Antibody Fv variants against an addiction module antitoxin from Methylobacterium

Target, the Methylobacterium addiction module antitoxin: MPLETVPWDIVDSLDTPERVALYLEAVLEEGDPALLAAALGDVARAQGMTQIAKETGLSRETLYRTLSDKGNPQLATLMAVLKSLGLKLTVAPVTGAA

Starting Fv, numbered sequentially along each chain: VH: QVQLQESGPGLVKPSETLSLTCTVSGFSIAKHFMHWVRQAPGKGLEWLGVILADVIIEYNTPFTSRLTISVDTSKNQFSLKLSSVTAADTAVYYCARRRRVVLDHWGQGTLVTVSS VL: EIVLTQSPDFQSVTPKEKVTITCRASQSVSNPLHWYQQKPDQSPKLLIKHASTLESGIPSRFSGSGSGTDFTLTINSLEAEDAATYYCQQSVGYLATFGQGTKLEIK

Folding the sequences together gives this model.
């Protein structure tokens, strides 16, 4: 992980489903694909990269590379990872600047 | 209506702890990256740190030993404590919200002077 | 860590001139760069987001361009109220990094 600015290990903060959901919701609100890829990598490491790889059918090497700030996961990869985490994609209208 | 307001003592003695609170309305701070930024008189903007609930806390490297950022989501407030202050810490302190990778809303700022 | 270096630090300008301010990042990141305007005794105000998108309510004489490490803010036909300090900003992950600022004064 080239991100020197994250906590020494964010994985320790992602220890409940509620904290995972809060983290991913905040990241999704950003609308930044690189940030989302990296955040999914953080969550995957917290849950166990071996288990995510098994459930998605992807190699660990592919997951580490794709779920990084330099990764660009294909939509199928994104959906498989979310499903493995017990999450689903939903859409909502974007609220304007408040 | 989104509003951010910094509050706290305007004068702090050297070696003591500077303590500020940002009170937020119009959105829930639990769902957004919230930032502290300061500006010494006549100088540029200096980023201090960021918090997302109790999940993410990051500090600018020079401040890691002195800076604490915390949040009280029930009051929709987040706070800054900077220990062992010197005259170099005299600045206007801003809180700001990050949304869609920009700091789209800023408080009006509060001047803190470090002086004997 | 990203360092943003603006040029110039200060410029005295004449109304109706075209003004160009540059921001150079020490390394390329995926996020585009953003520009803020700060008038005296005011908080910074978002001006341009994502390198080139004007924030709502910002006059069209402002424009932004650039990618990678080199970014530009342009004011076409400067007006007196544009006297301010301009900051570029970029985020890596959750960190916000600012340039040192460019002060514009009207001659």
């Amino acid at each position: 992980m080239p991100l020197e600015t994250v906590p020494w290990d964010i994985v320790d903060s992602l220890d409940t489903p509620e904290r995972v959901a809060l983290y991913l919701e905040a990241v999704l609100e950003e609308g930044d694909p690189a940030l989302l890829a990296a955040a999914l990598g953080d969550v995957a490491r917290a849950q166990g990269m071996t288990q995510i790889a098994k459930e998605t059918g992807l190699s660990r090497e592919t997951l580490y590379r794709t779920l990084s700030d330099k990764g660009n996961p294909q939509l199928a990869t994104l959906m498989a990872v979310l499903k493995s985490l017990g999450l689903k994609l939903t859409v909502a209208p974007v609220t304007g600047a408040a | 209506q989104v509003q951010l307001q910094e509050s706290g003592p305007g004068l702090v003695k050297p070696s003591e702890t500077l303590s500020l609170t940002c009170t937020v309305s119009g959105f829930s701070i639990a769902k957004h990256f919230m930032h502290w930024v300061r500006q010494a008189p006549g100088k540029g903007l200096e980023w201090l740190g960021v918090i997302l609930a109790d999940v993410i806390i990051e500090y600018n490297t020079p401040f890691t030993s002195r800076l604490t950022i915390s949040v009280d989501t029930s009051k929709n407030q987040f706070s800054l404590k900077l220990s062992s202050v010197t005259a170099a810490d005299t600045a206007v302190y801003y809180c700001a919200r990050r949304r869609r990778v920009v700091l789209d809303h800023w408080g009006q700022g509060t001047l803190v002077t470090v002086s004997s | 860590e990203i360092v943003l270096t603006q040029s110039p630090d200060f410029q005295s300008v004449t109304p109706k001139e075209k003004v160009t301010i540059t921001c150079r990042a020490s390394q390329s990141v995926s996020n585009p760069l953003h520009w803020y305007q700060q008038k005296p005794d005011q908080s910074p105000k978002l001006l341009i987001k994502h390198a080139s998108t004007l924030e709502s309510g910002i006059p069209s004489r402002f424009s932004g361009s650039g990618s990678g490490t080199d970014f530009t803010l342009t004011i076409n036909s400067l007006e007196a109220e544009d006297a301010a300090t301009y900051y570029c900003q970029q985020s890596v992950g959750y960190l916000a990094t600012f340039g040192q600022g460019t002060k514009l004064e009207i001659k």

All structures and binding effects here are model predictions, so experiments might show something different.

1. Heavy-chain K31V and F33Y replace a lysine that grazes target A26 and a phenylalanine resting on target A26 and E30. Should both be made, predicted recognition deteriorates sharply. The model cannot place the variant reliably, so neither replacement can be singled out. The starting design remains the parent.

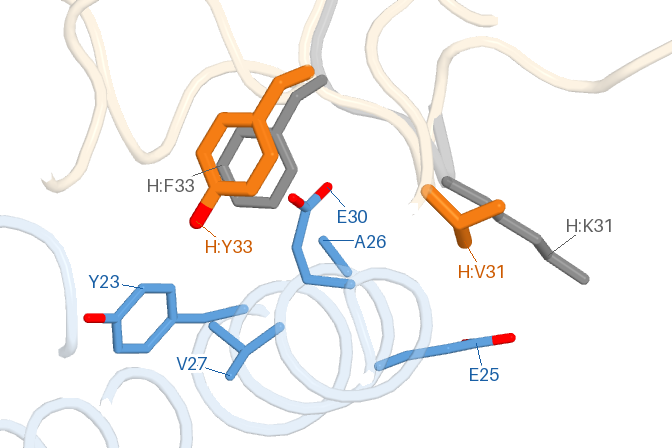
Heavy-chain K31V and F33Y near target E25, A26 and E30, with old side chains gray, new ones orange and target residues blue. Dashes in these pictures mark polar contacts in a single prediction; the text goes by what most predictions agree on, which may be fewer bonds.

2. Light-chain S30T and Y94D alter a serine that brushes target A34 and a tyrosine that lies against target Y23 and L35, hydrogen bonding to Y23. The model says the pair weakens the interface. No dependable structure results, but a short, charged aspartate probably suits that largely nonpolar patch poorly.

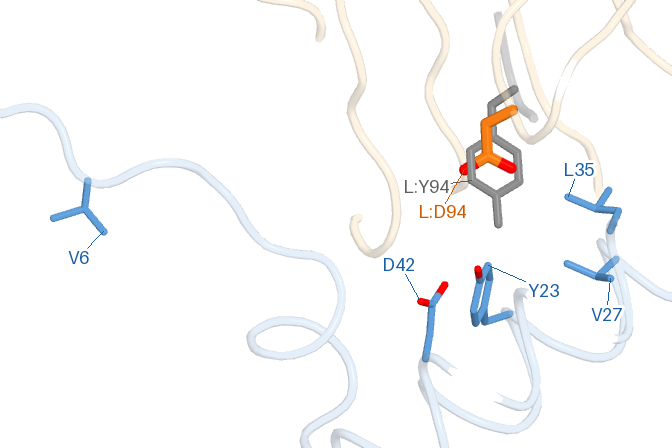
Light-chain Y94D with target Y23, V27 and L35.

3. Heavy-chain A53Q and light-chain G93W enlarge an alanine touching target L22 and a glycine skimming target L35. Edited this way, the Fv is predicted to bind less strongly. Its placement is uncertain, so crowding at either site is only a guess.

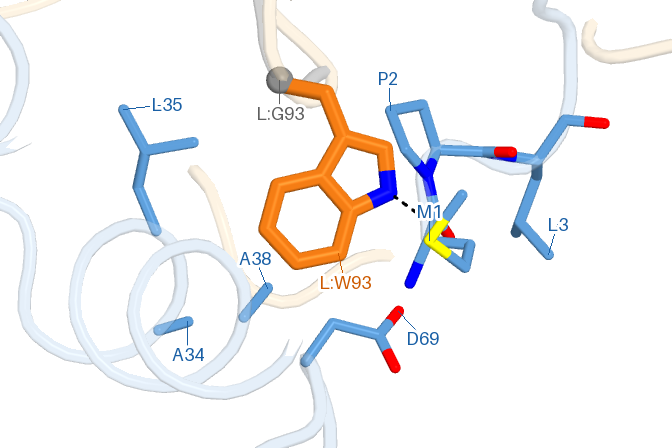
Light-chain G93W with target A34, L35 and A38.

4. Heavy-chain F33E and light-chain Y94L remove the rings that meet target A26 and E30, and target Y23 and L35, respectively. In predicted binding, the variant is far inferior to the parent. The geometry is unresolved, though a glutamate beside target E30 would plausibly be repelled.

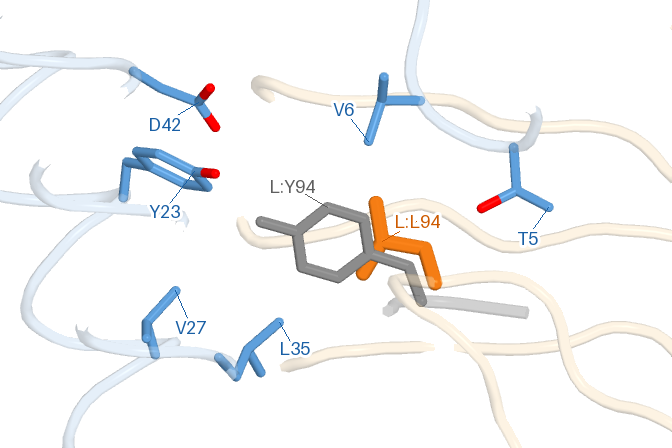
Light-chain Y94L, overlaid on the parent's pose, with target Y23, V27 and L35.

5. Heavy-chain V55F and V101Y replace a valine against target I10 and Y23 and another with a backbone hydrogen bond to target E30. From what the model says, binding likely changes little, and the parent stays. F55 meets target S13, R19, L22 and Y23, while Y101 keeps the backbone bond and adds packing and a hydrogen bond with target D32. Losses may offset these gains: heavy-chain F33 leaves target E30, and heavy-chain L52 and A53 leave target L22.

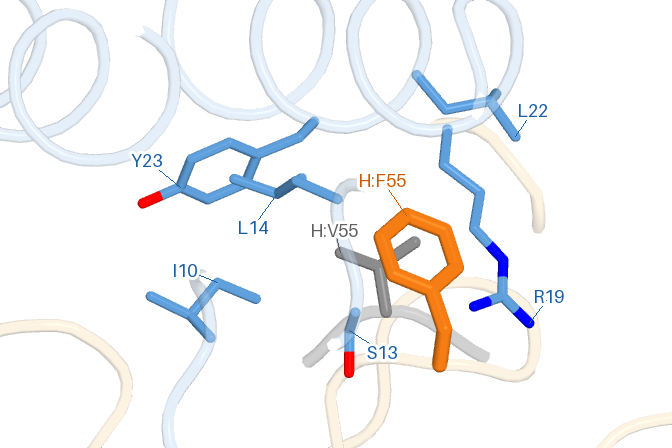
Heavy-chain V55F with target S13, R19, L22 and Y23.

6. Light-chain P32Y changes a CDR-L1 proline that has no lasting contact with the target. Should it be made, recognition is expected to improve, and this variant becomes the parent. The tyrosine lies against target D32 and hydrogen bonds to it, while light-chain N31 gives up its own bond there. Heavy-chain H32 also gains contact with target E29. Tyrosine probably helps by offering the loop aspartate both a donor and a broad packing surface.

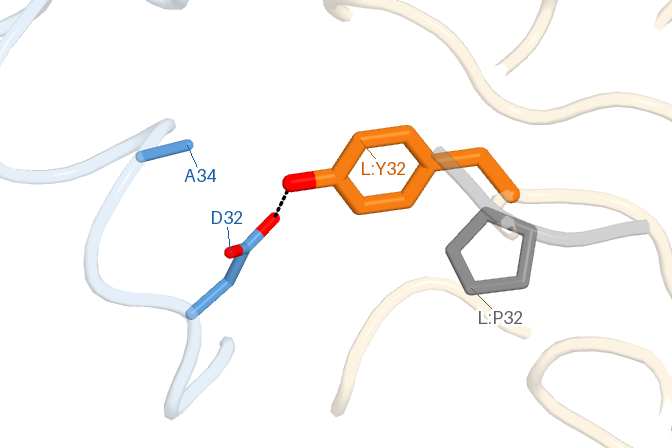
Light-chain P32Y with target D32 and A34, the earlier binder overlaid on the variant's pose.

7. Heavy-chain R98K and R99N replace the CDR-H3 arginines that form salt bridges with target E30 and E29, respectively. The model says this greatly weakens the interface, and it finds no trustworthy arrangement. Asparagine's lack of charge, lysine's shorter reach, or both could undermine pairing with these glutamates.

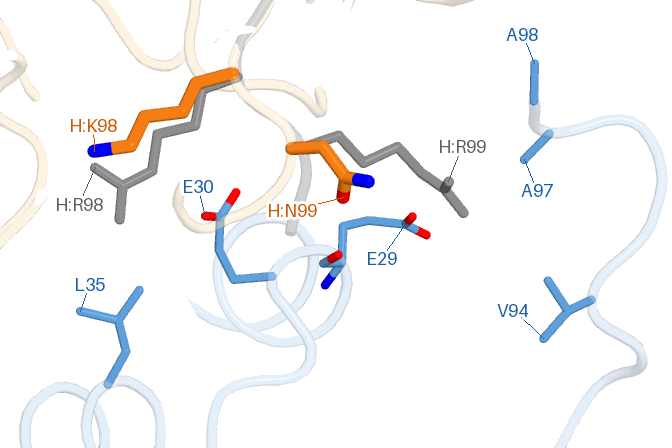
Heavy-chain R98K and R99N, overlaid on the parent's pose, with target E29 and E30.

8. Light-chain Y94F removes only the hydroxyl from the ring that contacts target Y23 and L35. With this replacement, the Fv is predicted to bind less strongly. The ring still touches both residues, but the hydrogen bond to Y23 disappears and the binder shifts. The hydroxyl therefore seems to help hold the binding orientation.

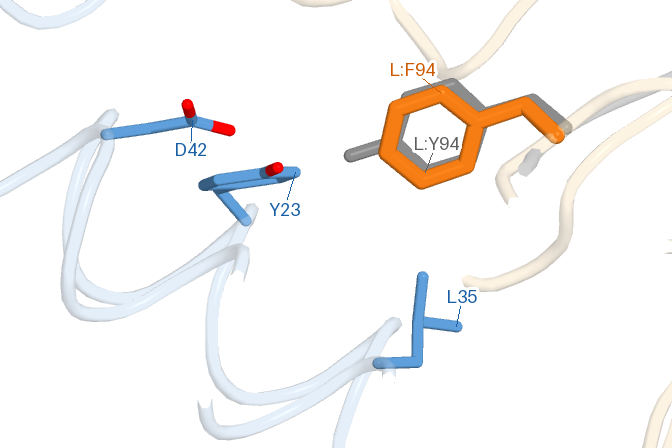
Light-chain Y94F with target Y23 and L35.

9. Heavy-chain A30S adds a hydroxyl to a CDR-H1 residue that just reaches target L22. In modelled binding, the variant is on par with the parent, which is retained. Serine's contact is equally marginal, presumably because it is nearly as small.

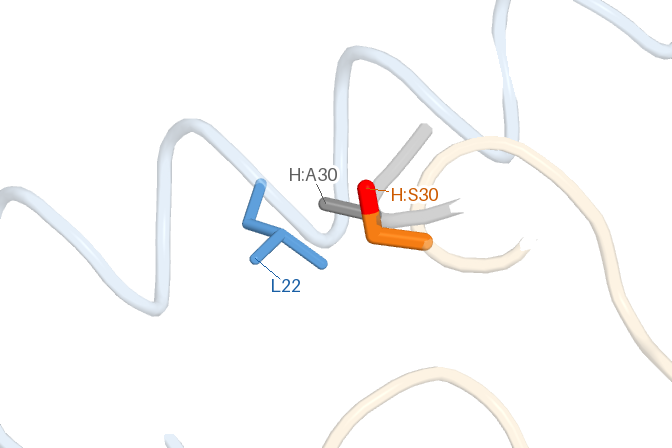
Heavy-chain A30S with target L22.

10. Heavy-chain R97L and R98E replace an arginine grazing target A98 and the one paired with target E30. From what the model says, binding likely diminishes greatly. There is no reliable structure to inspect, but reversing the charge opposite E30 could turn attraction into repulsion. R97L may contribute too.

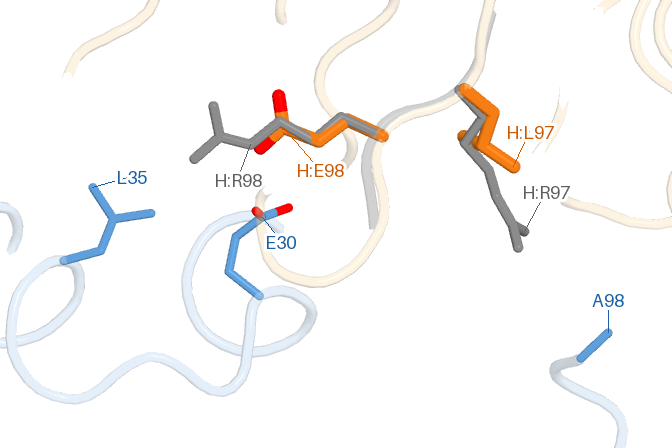
Heavy-chain R97L and R98E, overlaid on the parent's pose, with target E30 and A98.

11. Heavy-chain A30I and V101M change the alanine at the edge of target L22 and the valine that touches target D32 and bonds through its backbone to target E30. Should both be made, predicted recognition improves, giving a new parent. I30 now rests against L22, and M101 keeps the valine's contacts while adding packing against E30. Target W8 also gains a backbone hydrogen bond with heavy-chain V55 and contact with heavy-chain I57. Longer nonpolar side chains plausibly fill spare room, though their contributions cannot be separated.

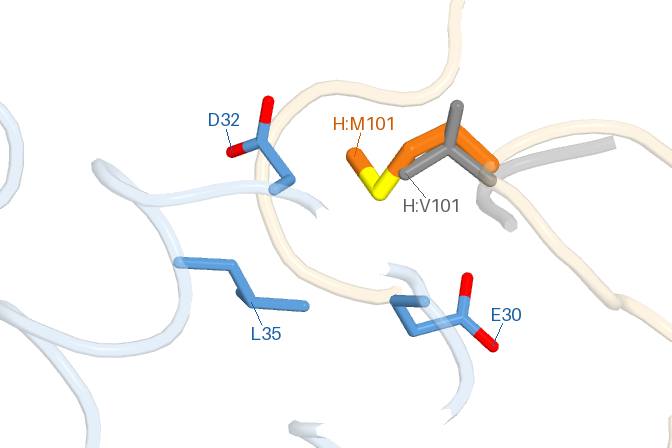
Heavy-chain V101M with target E30, D32 and L35.

12. Heavy-chain R98N and R99H exchange the arginines paired with target E30 and E29 for shorter polar residues. The model says the interface becomes much weaker. The binder shifts, N98 hydrogen bonds to E30, and H99 only brushes the glutamates. Heavy-chain F33 also trades target A26 and V27 for Y23. Hydrogen bonding apparently cannot stand in for the lost salt bridges.

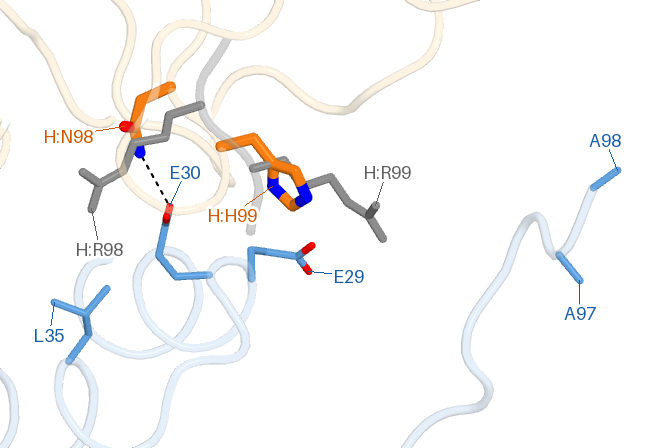
Heavy-chain R98N and R99H with target E29 and E30.

13. Heavy-chain I57P and light-chain Y32G replace the isoleucine on target W8 and the tyrosine bonded to target D32. So edited, the Fv is expected to bind far less strongly. Proline still meets W8, but glycine loses hold of D32, and heavy-chain M101 stops packing against target E30. The missing tyrosine is the visible suspect, although proline could also strain CDR-H2.

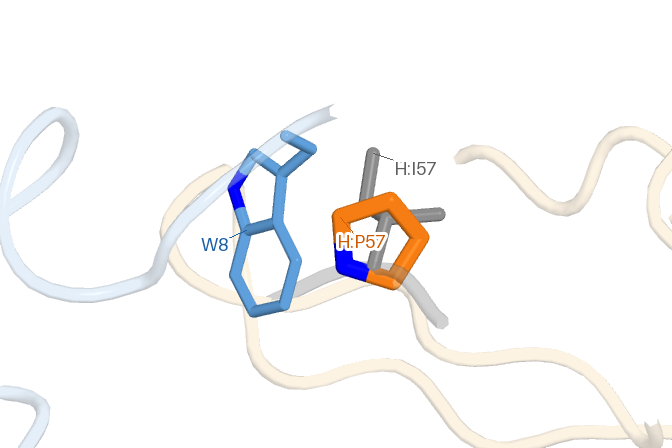
Heavy-chain I57P with target W8.

14. Heavy-chain V55Y and R98H alter a valine lying on target R19 and Y23, with backbone bonds to W8 and S13, and the arginine paired with target E30. In computed binding, the variant is far inferior to the parent. Y55 contacts target S13, R19, L22 and Y23, H98 makes only a hydrogen bond to E30, and heavy-chain D54 loses its salt bridge to R19. Since trial 5 tolerates a ring at position 55, losing R98 seems the likelier cause.

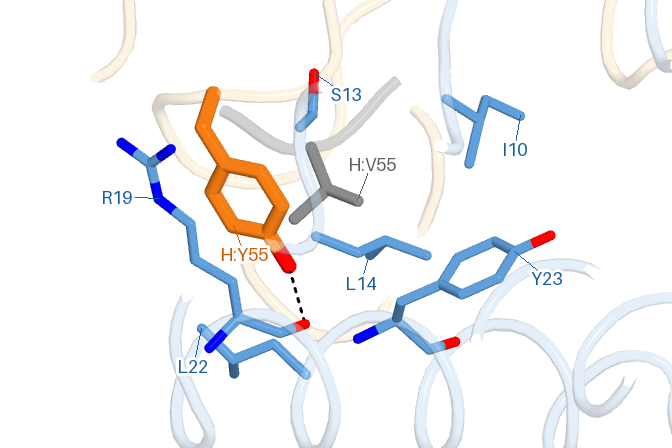
Heavy-chain V55Y with target S13, R19, L22 and Y23.

15. Heavy-chain D54N and I56L change the aspartate salt-bridged to target R19 and the isoleucine against target I10 and Y23. From what the model says, the pair likely enhances binding, and it is carried forward. N54 rests on R19 without a salt bridge, and L56 keeps only I10. Those contacts hardly explain the gain, which may arise elsewhere: heavy-chain V55 reaches target L22, heavy-chain R99 bonds to the backbone of target A98, and light-chain Y94 meets target V27.

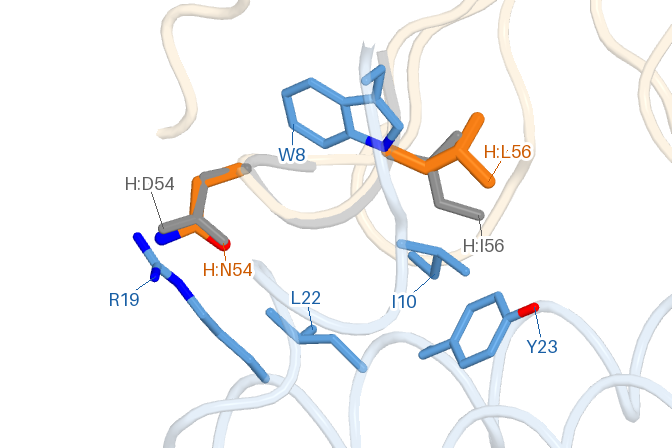
Heavy-chain D54N and I56L with target I10, R19 and Y23.

16. Heavy-chain L52Y replaces a CDR-H2 leucine seated on target Y23 and A26. Should it be made, predicted recognition deteriorates severely. The model settles on no convincing complex, but tyrosine may be too bulky or polar for this spot on the helix.

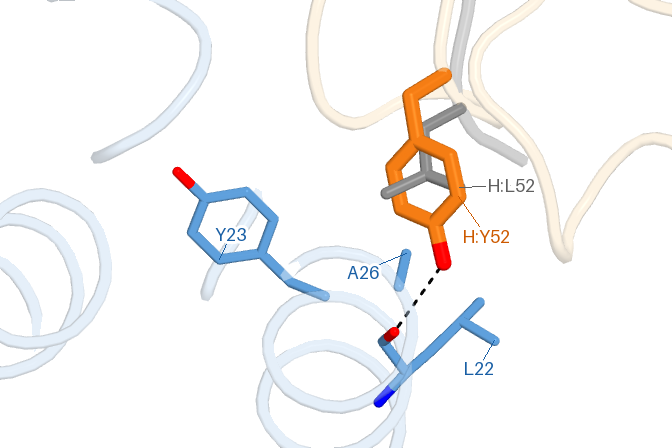
Heavy-chain L52Y with target L22, Y23 and A26.

17. Light-chain Y32N and V92P replace the tyrosine on target D32 and a valine without a persistent target contact. The model says they weaken the interface greatly. Neither new residue engages the target steadily, and heavy-chain H32 and V55 lose target E29 and L22, respectively. Asparagine is probably too short to reach D32, while proline may reshape CDR-L3.

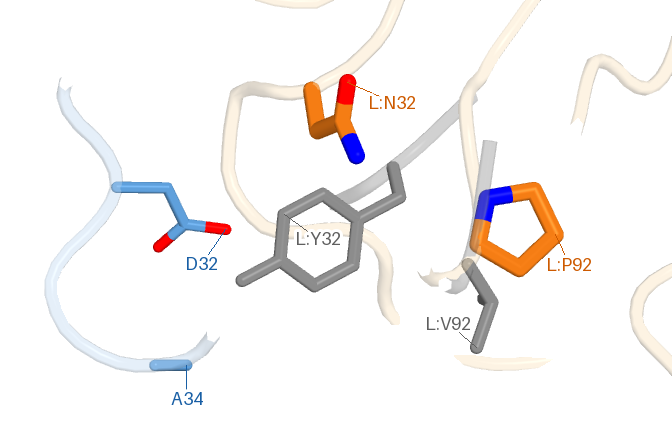
Light-chain Y32N and V92P with target D32 and A34.

The best design overall comes from trial 15 and is predicted to bind far better than the start. It carries heavy-chain A30I, D54N, I56L and V101M, plus light-chain P32Y.

Its sequence: VH: QVQLQESGPGLVKPSETLSLTCTVSGFSIIKHFMHWVRQAPGKGLEWLGVILANVLIEYNTPFTSRLTISVDTSKNQFSLKLSSVTAADTAVYYCARRRRMVLDHWGQGTLVTVSS VL: EIVLTQSPDFQSVTPKEKVTITCRASQSVSNYLHWYQQKPDQSPKLLIKHASTLESGIPSRFSGSGSGTDFTLTINSLEAEDAATYYCQQSVGYLATFGQGTKLEIK

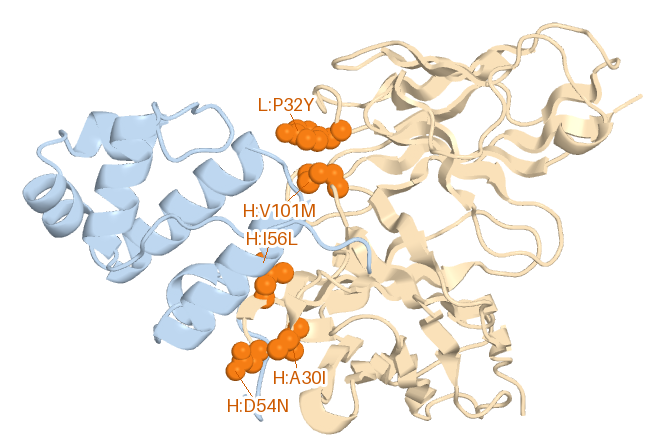
The whole final complex, with the target pale blue, the binder pale orange and side chains that differ from the start as orange spheres.

For this target, the predictions favor arginines at heavy-chain 98 and 99, facing target E30 and E29, and tyrosines at light-chain 32 and 94, hydrogen bonding to target D32 and Y23. The tyrosines have the cleanest support, since each position is tested alone. Along the target helix from L22 to V27, the favored heavy-chain side chains are nonpolar: I30, F33, L52 and V55. Heavy-chain I30 with M101, and N54 with L56, are supported only as pairs, and the latter pair suggests that a salt bridge to target R19 is dispensable.

The predictions argue against shortening, neutralizing or reversing the charge of those arginines, shrinking light-chain Y32, removing the hydroxyl of light-chain Y94, or putting tyrosine at heavy-chain 52. Heavy-chain F33 also looks best left alone, though it is only ever changed alongside another residue.